User: The target is a DUF4156 domain-containing protein from Phycisphaerae: MRSFLAACTLAALSSCANPFLENYSGTRFPATEQAVILMEAPQDQSPIGRSAFIATQVLGDDEAIAAAQEVGANAVVWSKSYLNSTTDLTTRVQPVTSNTTTTIVGDVNAQVTTTQTDYQYIPETRTNHWWEYKAAFYRMPK
The starting binder is an antibody Fv: VH: QVQLVQSGAEVKKPGSSVKVSCKASGGSFSNYSIHWVRQAPGQGLEWIGRIIPISGSTNYNQKFKGRATITADKSTSTAYMELSSLRSEDTAVYYCARLDFYDPRGIDYWGQGTLVTVSS VL: QIQLTQSPSSLSASVGDRVTITCSASSSVWDIYWYQQKPGKAPKAWIYYTSKLASGVPSRFSGSGSGTDYTLTISSLQPEDFATYYCQQEYGNYLTFGGGTKVEIK

Predicted structure:
Amino acid sequence: MRSFLAACTLAALSSCANPFLENYSGTRFPATEQAVILMEAPQDQSPIGRSAFIATQVLGDDEAIAAAQEVGANAVVWSKSYLNSTTDLTTRVQPVTSNTTTTIVGDVNAQVTTTQTDYQYIPETRTNHWWEYKAAFYRMPK
Amino acid sequence: QVQLVQSGAEVKKPGSSVKVSCKASGGSFSNYSIHWVRQAPGQGLEWIGRIIPISGSTNYNQKFKGRATITADKSTSTAYMELSSLRSEDTAVYYCARLDFYDPRGIDYWGQGTLVTVSS
Amino acid sequence: QIQLTQSPSSLSASVGDRVTITCSASSSVWDIYWYQQKPGKAPKAWIYYTSKLASGVPSRFSGSGSGTDYTLTISSLQPEDFATYYCQQEYGNYLTFGGGTKVEIK
């Protein structure tokens, strides 16, 4: 068993799987090496750009910081708000194996075993939680 | 071109309800939030609430909570706002408006408005 | 919830005047949006993200501000600028509008 998807997903968080970056609107500057999370919007600074989107993914500071670095910001303020949930119906497939053994008449040591594999289709429910994400990106003076 | 086309003017009695429709033509509905805003004669803009059709989520101005109901039908690209227990103060032009959630440059398209007159 | 107070509620000015409209929020907001509305018409998006002009808006318009205090400025008023201007903000998925500022041309 091998987990080959994690490397692509993790390596691409800032470029292909980072919704803060994918939904960025604003000015881009040379990438920064560090960015910090602000707890509230600065009083005396305008953002260089913004990001807004709806997702079922759980995102946090790491994704916001990565997007900030890529767009050339050194600070980001972001928030998420719960919207609602939706329910999907899905089906899980489960194998079920049975065996049948038959003794051949007239030969006490002769047996034939037949194996049959059947499949069960089990309905399942999945709840999706929708979140609204918003971020503002800044170039704070040093 | 995207257009928001609202249902026609209505005259209502106090205590009744009104349901205004807003159909988006020439574009998708599900990638936007749909807002309802009213304007009483000679007065300013007042936000009633919004719906996000992709999730079905709604948010309401506290002033209208319990009286306003916003719904959407994605298959017809139509949003609805129903206001119950009408009073003369509810006489206003009611606008639907669209906000591009993924590139939110403010409310970029407004319907033509629907005059609702509540006569006592 | 956040309240927006616009000042002045109305003004009269001559063509060529510099006009400044203010919008004060009851607590800090991320951005202010501005809308222009002419009589009998739906509002139009005018300024977004505090300072960015919507498509087709003349360069004589500008927006600025941060935190609680925001302005819309018309550097040289023109006859077509007669309108009411509204500020707007969004916080916690709720929108509010300012009371409006009516600009009249003398």
């Amino acid at each position: 068993m091998r987990s080959f998807l994690a490397a692509c997903t993790l390596a691409a968080l800032s470029s292909c799987a980072n919704p803060f970056l994918e939904n960025y609107s604003g000015t881009r500057f040379p990438a920064t090496e560090q960015a910090v999370i602000l707890m509230e919007a600065p009083q005396d600074q305008s953002p260089i750009g913004r990001s807004a989107f709806i997702a079922t993914q759980v995102l946090g500071d790491d994704e916001a910081i990565a997007a900030a670095q890529e767009v050339g910001a050194n600070a980001v303020v972001w928030s998420k708000s719960y919207l609602n949930s939706t329910t999907d119906l899905t089906t899980r497939v489960q194998p079920v194996t049975s065996n049948t053994t038959t003794t051949i008449v007239g030969d006490v040591n002769a047996q034939v075993t037949t194996t049959q594999t059947d499949y069960q289709y089990i309905p399942e429910t999945r709840t999706n939680h929708w979140w609204e994400y918003k971020a503002a990106f800044y170039r704070m003076p040093k | 071109q995207v257009q928001l086309v609202q249902s026609g003017a209505e005259v209502k009695k106090p205590g009744s309800s009104v349901k205004v429709s807003c159909k988006a033509s020439g574009g998708s509905f599900s990638n936007y939030s749909i807002h309802w805003v009213r304007q009483a004669p000679g007065q300013g803009l007042e936000w009633i609430g919004r719906i996000i059709p992709i999730s079905g989520s709604t948010n309401y101005n506290q002033k209208f909570k319990g009286r306003a109901t916003i719904t959407a039908d994605k298959s017809t690209s139509t949003a609805y706002m129903e206001l119950s227990s009408l009073r003369s103060e509810d006489t206003a032009v009611y606008y639907c408006a669209r906000l591009d959630f993924y590139d939110p440059r403010g409310i970029d398209y407004w319907g033509q408005g629907t005059l609702v007159t509540v006569s006592s | 919830q956040i309240q927006l107070t616009q000042s002045p509620s109305s003004l009269s000015a001559s063509v060529g005047d510099r006009v400044t409209i203010t919008c004060s929020a009851s607590s800090s907001v991320w951005d202010i949006y501005w809308y222009q509305q002419k009589p009998g018409k739906a509002p139009k998006a005018w300024i977004y993200y505090t300072s960015k002009l919507a498509s087709g808006v003349p360069s004589r318009f500008s927006g600025s501000g941060s935190g609680t205090d925001y302005t819309l400025t018309i550097s040289s008023l023109q006859p077509e600028d007669f309108a009411t201007y509204y500020c707007q903000q969004e916080y916690g998925n709720y929108l509010t509008f300012g009371g409006g500022t009516k600009v009249e041309i003398k």
Where does it sit?

Advisor: Mostly on the target's strands, around R50 to I54, V77 to N84 and W130 to A136. Nothing here is measured; structures and outcomes alike come from a prediction model. Numbering runs sequentially along each chain, not by an antibody scheme. Each mutant is built on and compared with the reference, the best design so far.

User: Give me a call on VL S28I: keep, cut, or indifferent?

Advisor: Cut; predicted binding worsens. VL S28, in CDR-L1, only grazes target A41 and Q43. The isoleucine mutant cannot be placed reliably on the target, so its contacts offer no explanation.

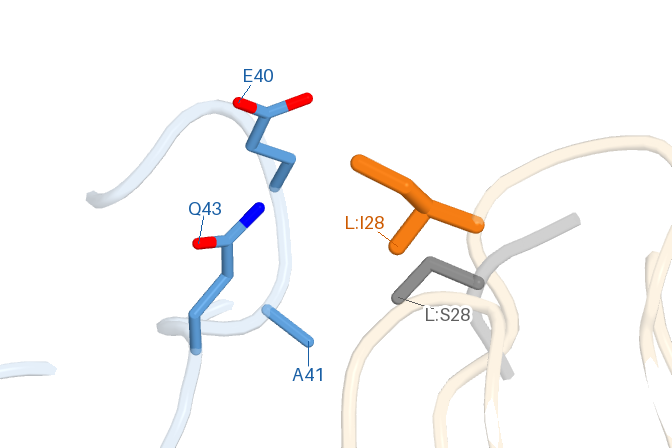
VL S28I near target E40, A41 and Q43, with the old side chain gray, the new one orange and target residues blue. These views use one predicted model apiece and draw its polar contacts as dashes; a bond that most other predictions lack is treated as absent in the text.

User: Does VH S55I push affinity up or down?

Advisor: Up, by a large predicted margin, and this becomes the reference. In CDR-H2, the serine rests against target W130 and hydrogen-bonds through its backbone to target N84. Isoleucine keeps both contacts and adds target I54 and L83. Nearby, VH S57 gains contact with target N84, while VL D31 loses its packing against target R50. The benefit probably comes from covering a hydrophobic patch that a small polar side chain leaves exposed.

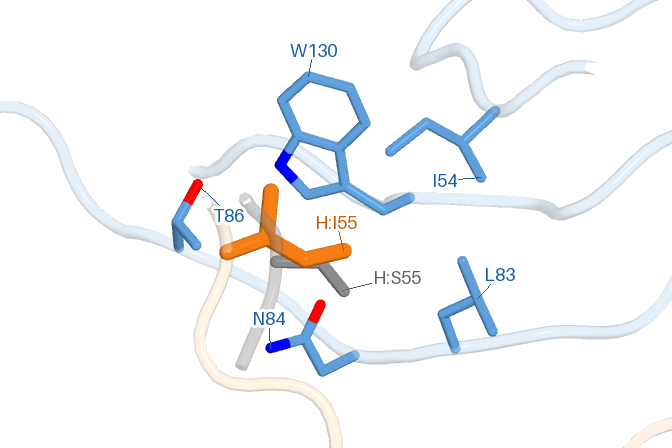
VH S55I with target I54, L83, N84, T86 and W130.

User: Is VH F101G better, worse, or the same as the reference?

Advisor: Far worse, as modelled. The CDR-H3 phenylalanine lies against target I54, whereas glycine only brushes target R2 and S3. The binder shifts, pulling VH Y102 off target N23 and F53, and VH P104 off target A52. Removing the side chain may loosen the whole loop.

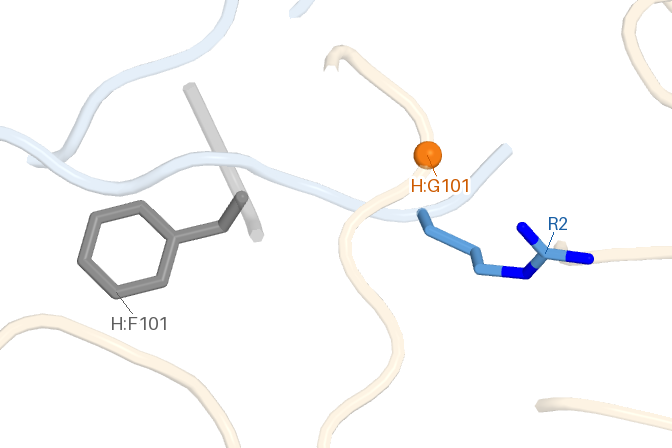
VH F101G near target R2, with the old binder laid onto the new pose.

User: Keep or cut VH F101W + VL Y49F?

Advisor: Cut; binding is expected to weaken. VH residue 101 trades target I54 for A52, while VL residue 49, in CDR-L2, stays against target R50. VH I54 picks up target I54, but VH R50 loses its salt bridge to target E132, and VH Y102 leaves target N23. Tryptophan may be too bulky, though this mutant cannot separate the two changes.

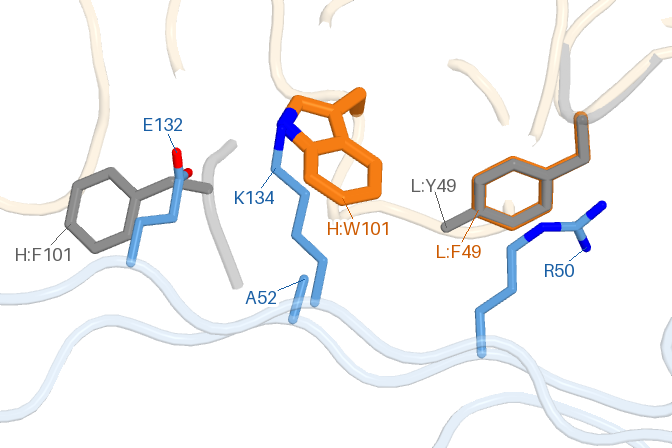
VH F101W + VL Y49F with target R50, A52, E132 and K134, the old binder overlaid on the new pose.

User: Which way does VH Y102F + VH P104S move affinity?

Advisor: Down, in the prediction. Both changes lie in CDR-H3. Phenylalanine keeps the tyrosine's contact with target F53 but not N23, and serine hardly reaches target A52, where proline sits snugly. The salt bridge from VH R50 to target E132 also goes. The missing hydroxyl, the loss of proline's rigidity, or both could be responsible.

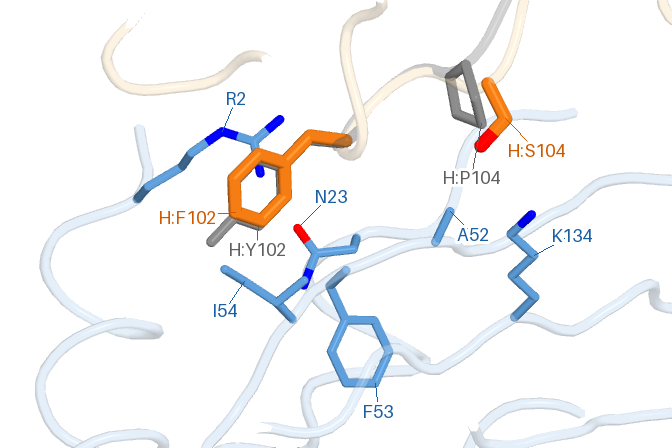
VH Y102F + VH P104S with target N23, A52, F53 and I54.

User: How does VL G92N + VL N93L compare with the reference?

Advisor: Better in predicted binding, so both changes carry forward. The old CDR-L3 residues only skim the target. Now VL N92 hydrogen-bonds to target S81, and VL L93 nestles against target S81, L83 and E132. A polar partner for the serine and a nonpolar one for the leucine seem to suit this strand, but neither change can take the credit alone.

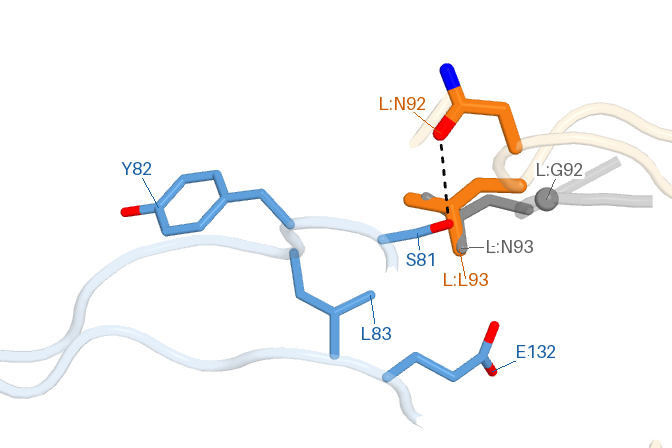
VL G92N + VL N93L with target S81, Y82, L83 and E132.

User: What is your call on VH F101I?

Advisor: Keep; computed binding improves, making this the reference. Phenylalanine packs against target I54, yet isoleucine makes only glancing contact with target A52, F53, I54 and E132. The contacts therefore don't explain the gain. Possibly a compact, branched side chain supports the loop and is easier to accommodate than a ring.

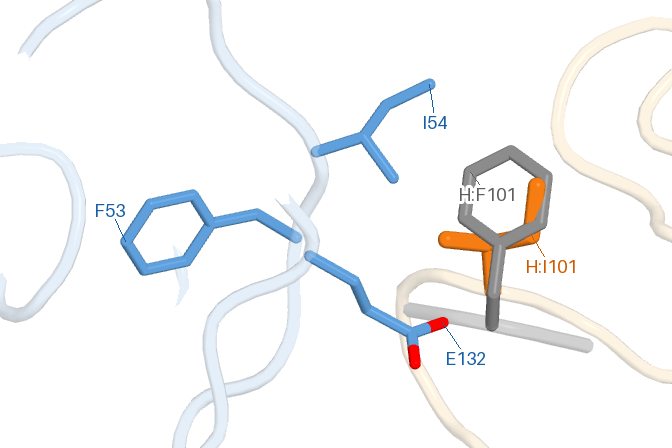
VH F101I with target F53, I54 and E132.

User: I'd like your opinion on whether VH I52V raises or lowers affinity.

Advisor: Neither, it seems from the prediction, and the reference stands. This CDR-H2 isoleucine leans on target L83. Valine, one carbon smaller, gives that up and just brushes target I54. Perhaps VH I55 and VL L93 already cover target L83 well enough.

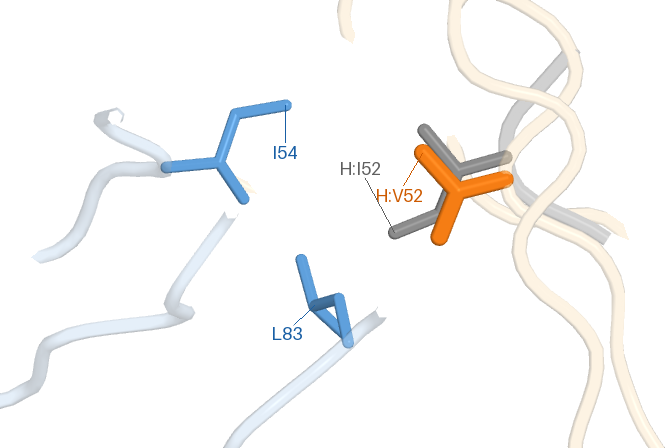
VH I52V with target I54 and L83.

User: Is VH I101G better, worse, or the same?

Advisor: Far worse for predicted binding. Isoleucine's light contacts with target A52, F53, I54 and E132 shrink to a graze of A52. VL W30 gains target A136 and VL S66 hydrogen-bonds to the backbone of target Q43, without making up the loss. Glycine fares badly whichever residue it replaces here, suggesting that this position shapes CDR-H3 even when it touches little.

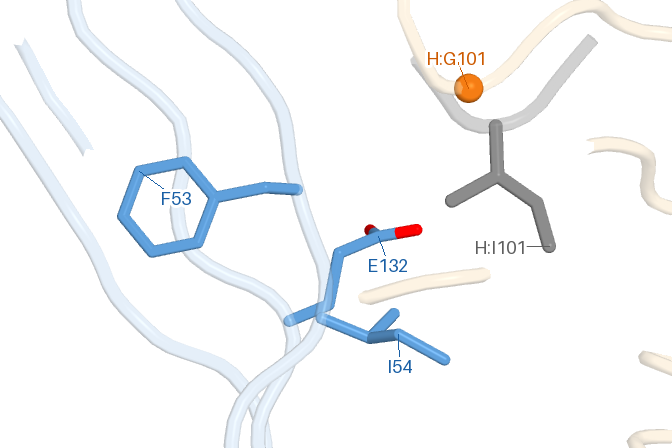
VH I101G with target F53, I54 and E132.

User: Keep, cut, or indifferent on VH I101L + VL W30P?

Advisor: Indifferent; modelled binding is about flat, so neither is adopted. Leucine settles against target I54, which isoleucine only skims. In CDR-L1, tryptophan spreads over target A41, V77, W78, S79, K134 and A135, while proline holds no lasting contact. Either the tryptophan contributes less than its footprint suggests, or the leucine offsets its loss.

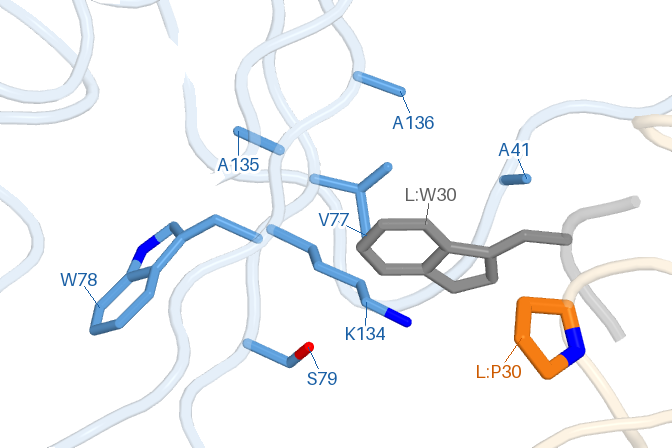
VL W30P with target A41, V77, W78, S79, K134 and A135.

User: Does VH I55F + VH Y102E send affinity up or down?

Advisor: Sharply down, by prediction. VH F55 retains target L83, W130 and the backbone bond to N84, and adds target L5 and I54. VH E102 abandons target F53 for a salt bridge, backbone hydrogen bond and packing with target R2.

Elsewhere, VH I101, VL S28 and VL W30 gain contacts, but VH S57 leaves target N84 and VL N92 loses its bond to target S81. New contacts near the target's N-terminus may be a poor trade for those on the strands, though either change could be at fault.

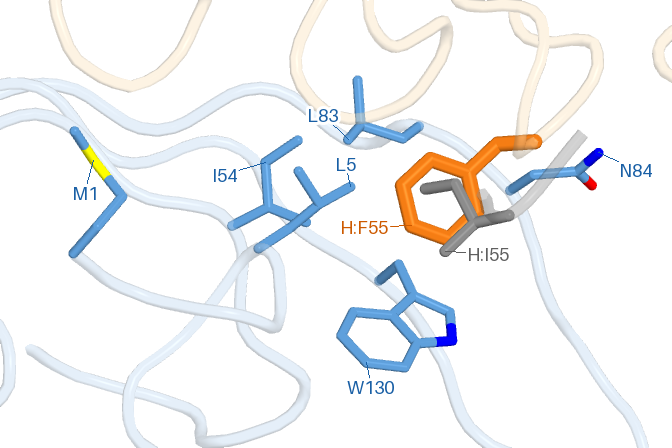
VH I55F with target L5, I54, L83, N84 and W130.

User: Where does VH I54L stand against the reference?

Advisor: About the same in computed binding, so isoleucine stays. This CDR-H2 residue is only just in reach of the target's own I54, and leucine makes no consistent contact. Swapping similar side chains at the rim probably alters little.

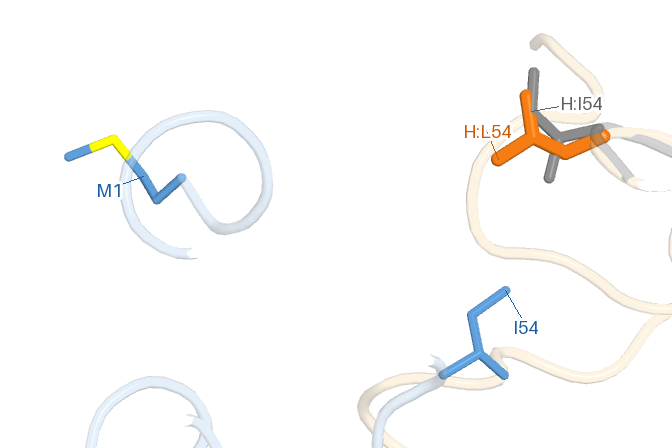
VH I54L with target M1 and I54.

User: Give me a call on VH N31W + VH R50V.

Advisor: Cut; predicted binding worsens greatly. In CDR-H1, asparagine has no stable partner, while tryptophan reaches target S3 and F4. In CDR-H2, arginine only grazes target L83 in this reference, and valine loses even that. VH Y102 gains target N23 and I54, including a hydrogen bond to the latter's backbone, but VL N92 and L93 both let go of target S81. That disturbance of CDR-L3 may be the cost, though it cannot be assigned to one change.

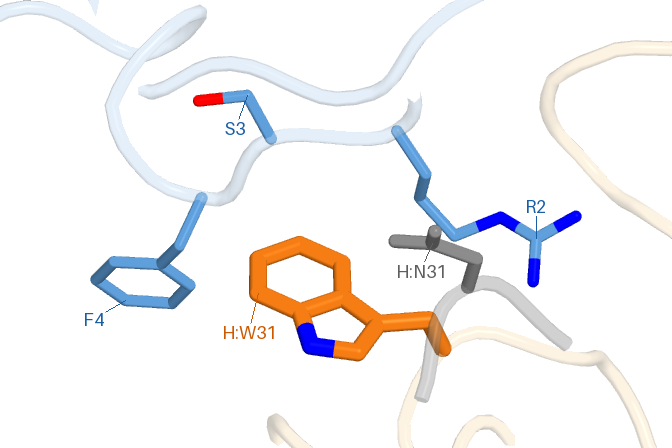
VH N31W with target R2, S3 and F4.

User: Up or down for VH P104N + VL Y49W?

Advisor: Neither direction, the prediction suggests, and the reference holds. Asparagine meets target A52 as proline does, and tryptophan replaces tyrosine against target R50. Proline thus appears dispensable in this pairing, and either aromatic face can plausibly lie along the arginine.

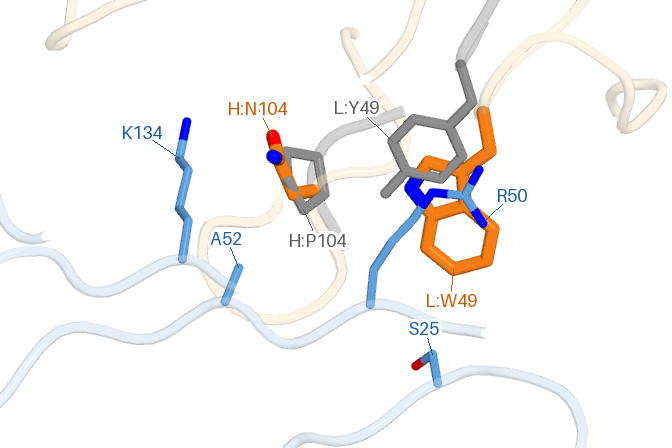
VH P104N + VL Y49W with target S25, R50, A52 and K134.

User: Is VL Y49F alone better, worse, or the same?

Advisor: About the same, as modelled, so tyrosine stays. Both rings rest on target R50, and VH I55 gains contact with target I54. The hydroxyl seems unnecessary. This points toward VH F101W as the liability in the earlier pair, although the reference differs.

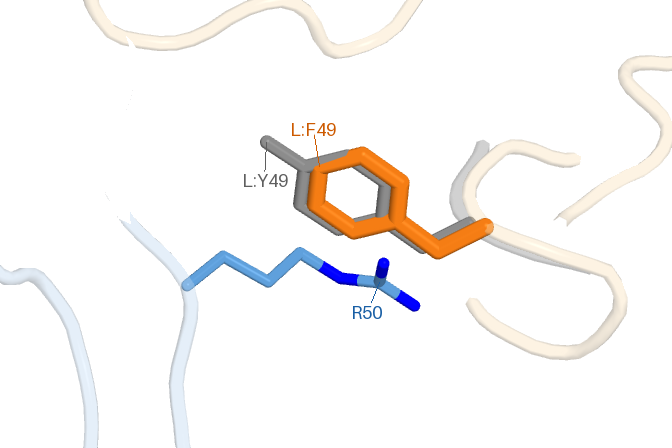
VL Y49F with target R50.

User: Which design is best overall?

Advisor: The one carrying VH S55I + VH F101I + VL G92N + VL N93L. It is predicted to bind far better than the start, with a confidently modelled interface: VH: QVQLVQSGAEVKKPGSSVKVSCKASGGSFSNYSIHWVRQAPGQGLEWIGRIIPIIGSTNYNQKFKGRATITADKSTSTAYMELSSLRSEDTAVYYCARLDIYDPRGIDYWGQGTLVTVSS VL: QIQLTQSPSSLSASVGDRVTITCSASSSVWDIYWYQQKPGKAPKAWIYYTSKLASGVPSRFSGSGSGTDYTLTISSLQPEDFATYYCQQEYNLYLTFGGGTKVEIK

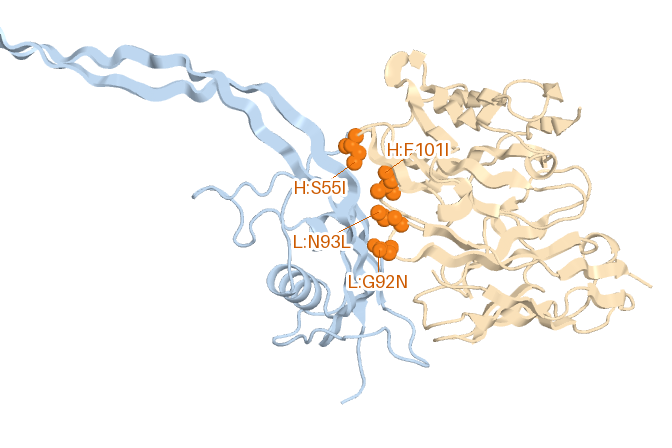
The whole final complex, with the target pale blue, the binder pale orange and side chains that differ from the start as orange spheres.

User: What does this target want from a binder?

Advisor: The predictions favor hydrophobic cover around target L83 and W130, edged with hydrogen bonds. VH I55 supplies packing and a backbone bond to target N84, while the VL N92 and L93 pair engages target S81 and L83. In CDR-H3, they favor a medium-sized aliphatic residue at VH 101, with VH Y102 against target F53 and a residue at VH 104 that stays against target A52.

Target R50 accepts any of the aromatics tried at VL 49. Salt bridges from VL D31 to target R50 and VL E90 to target K134 persist, but their value is untested. VL W30 covers a broad patch without being shown to be essential.

The clearest thing to avoid is glycine at VH 101. The predictions also disfavor VL S28I, probably tryptophan at VH 101, the VH Y102F + VH P104S pair, and combinations that reach the target's N-terminus while giving up target S81.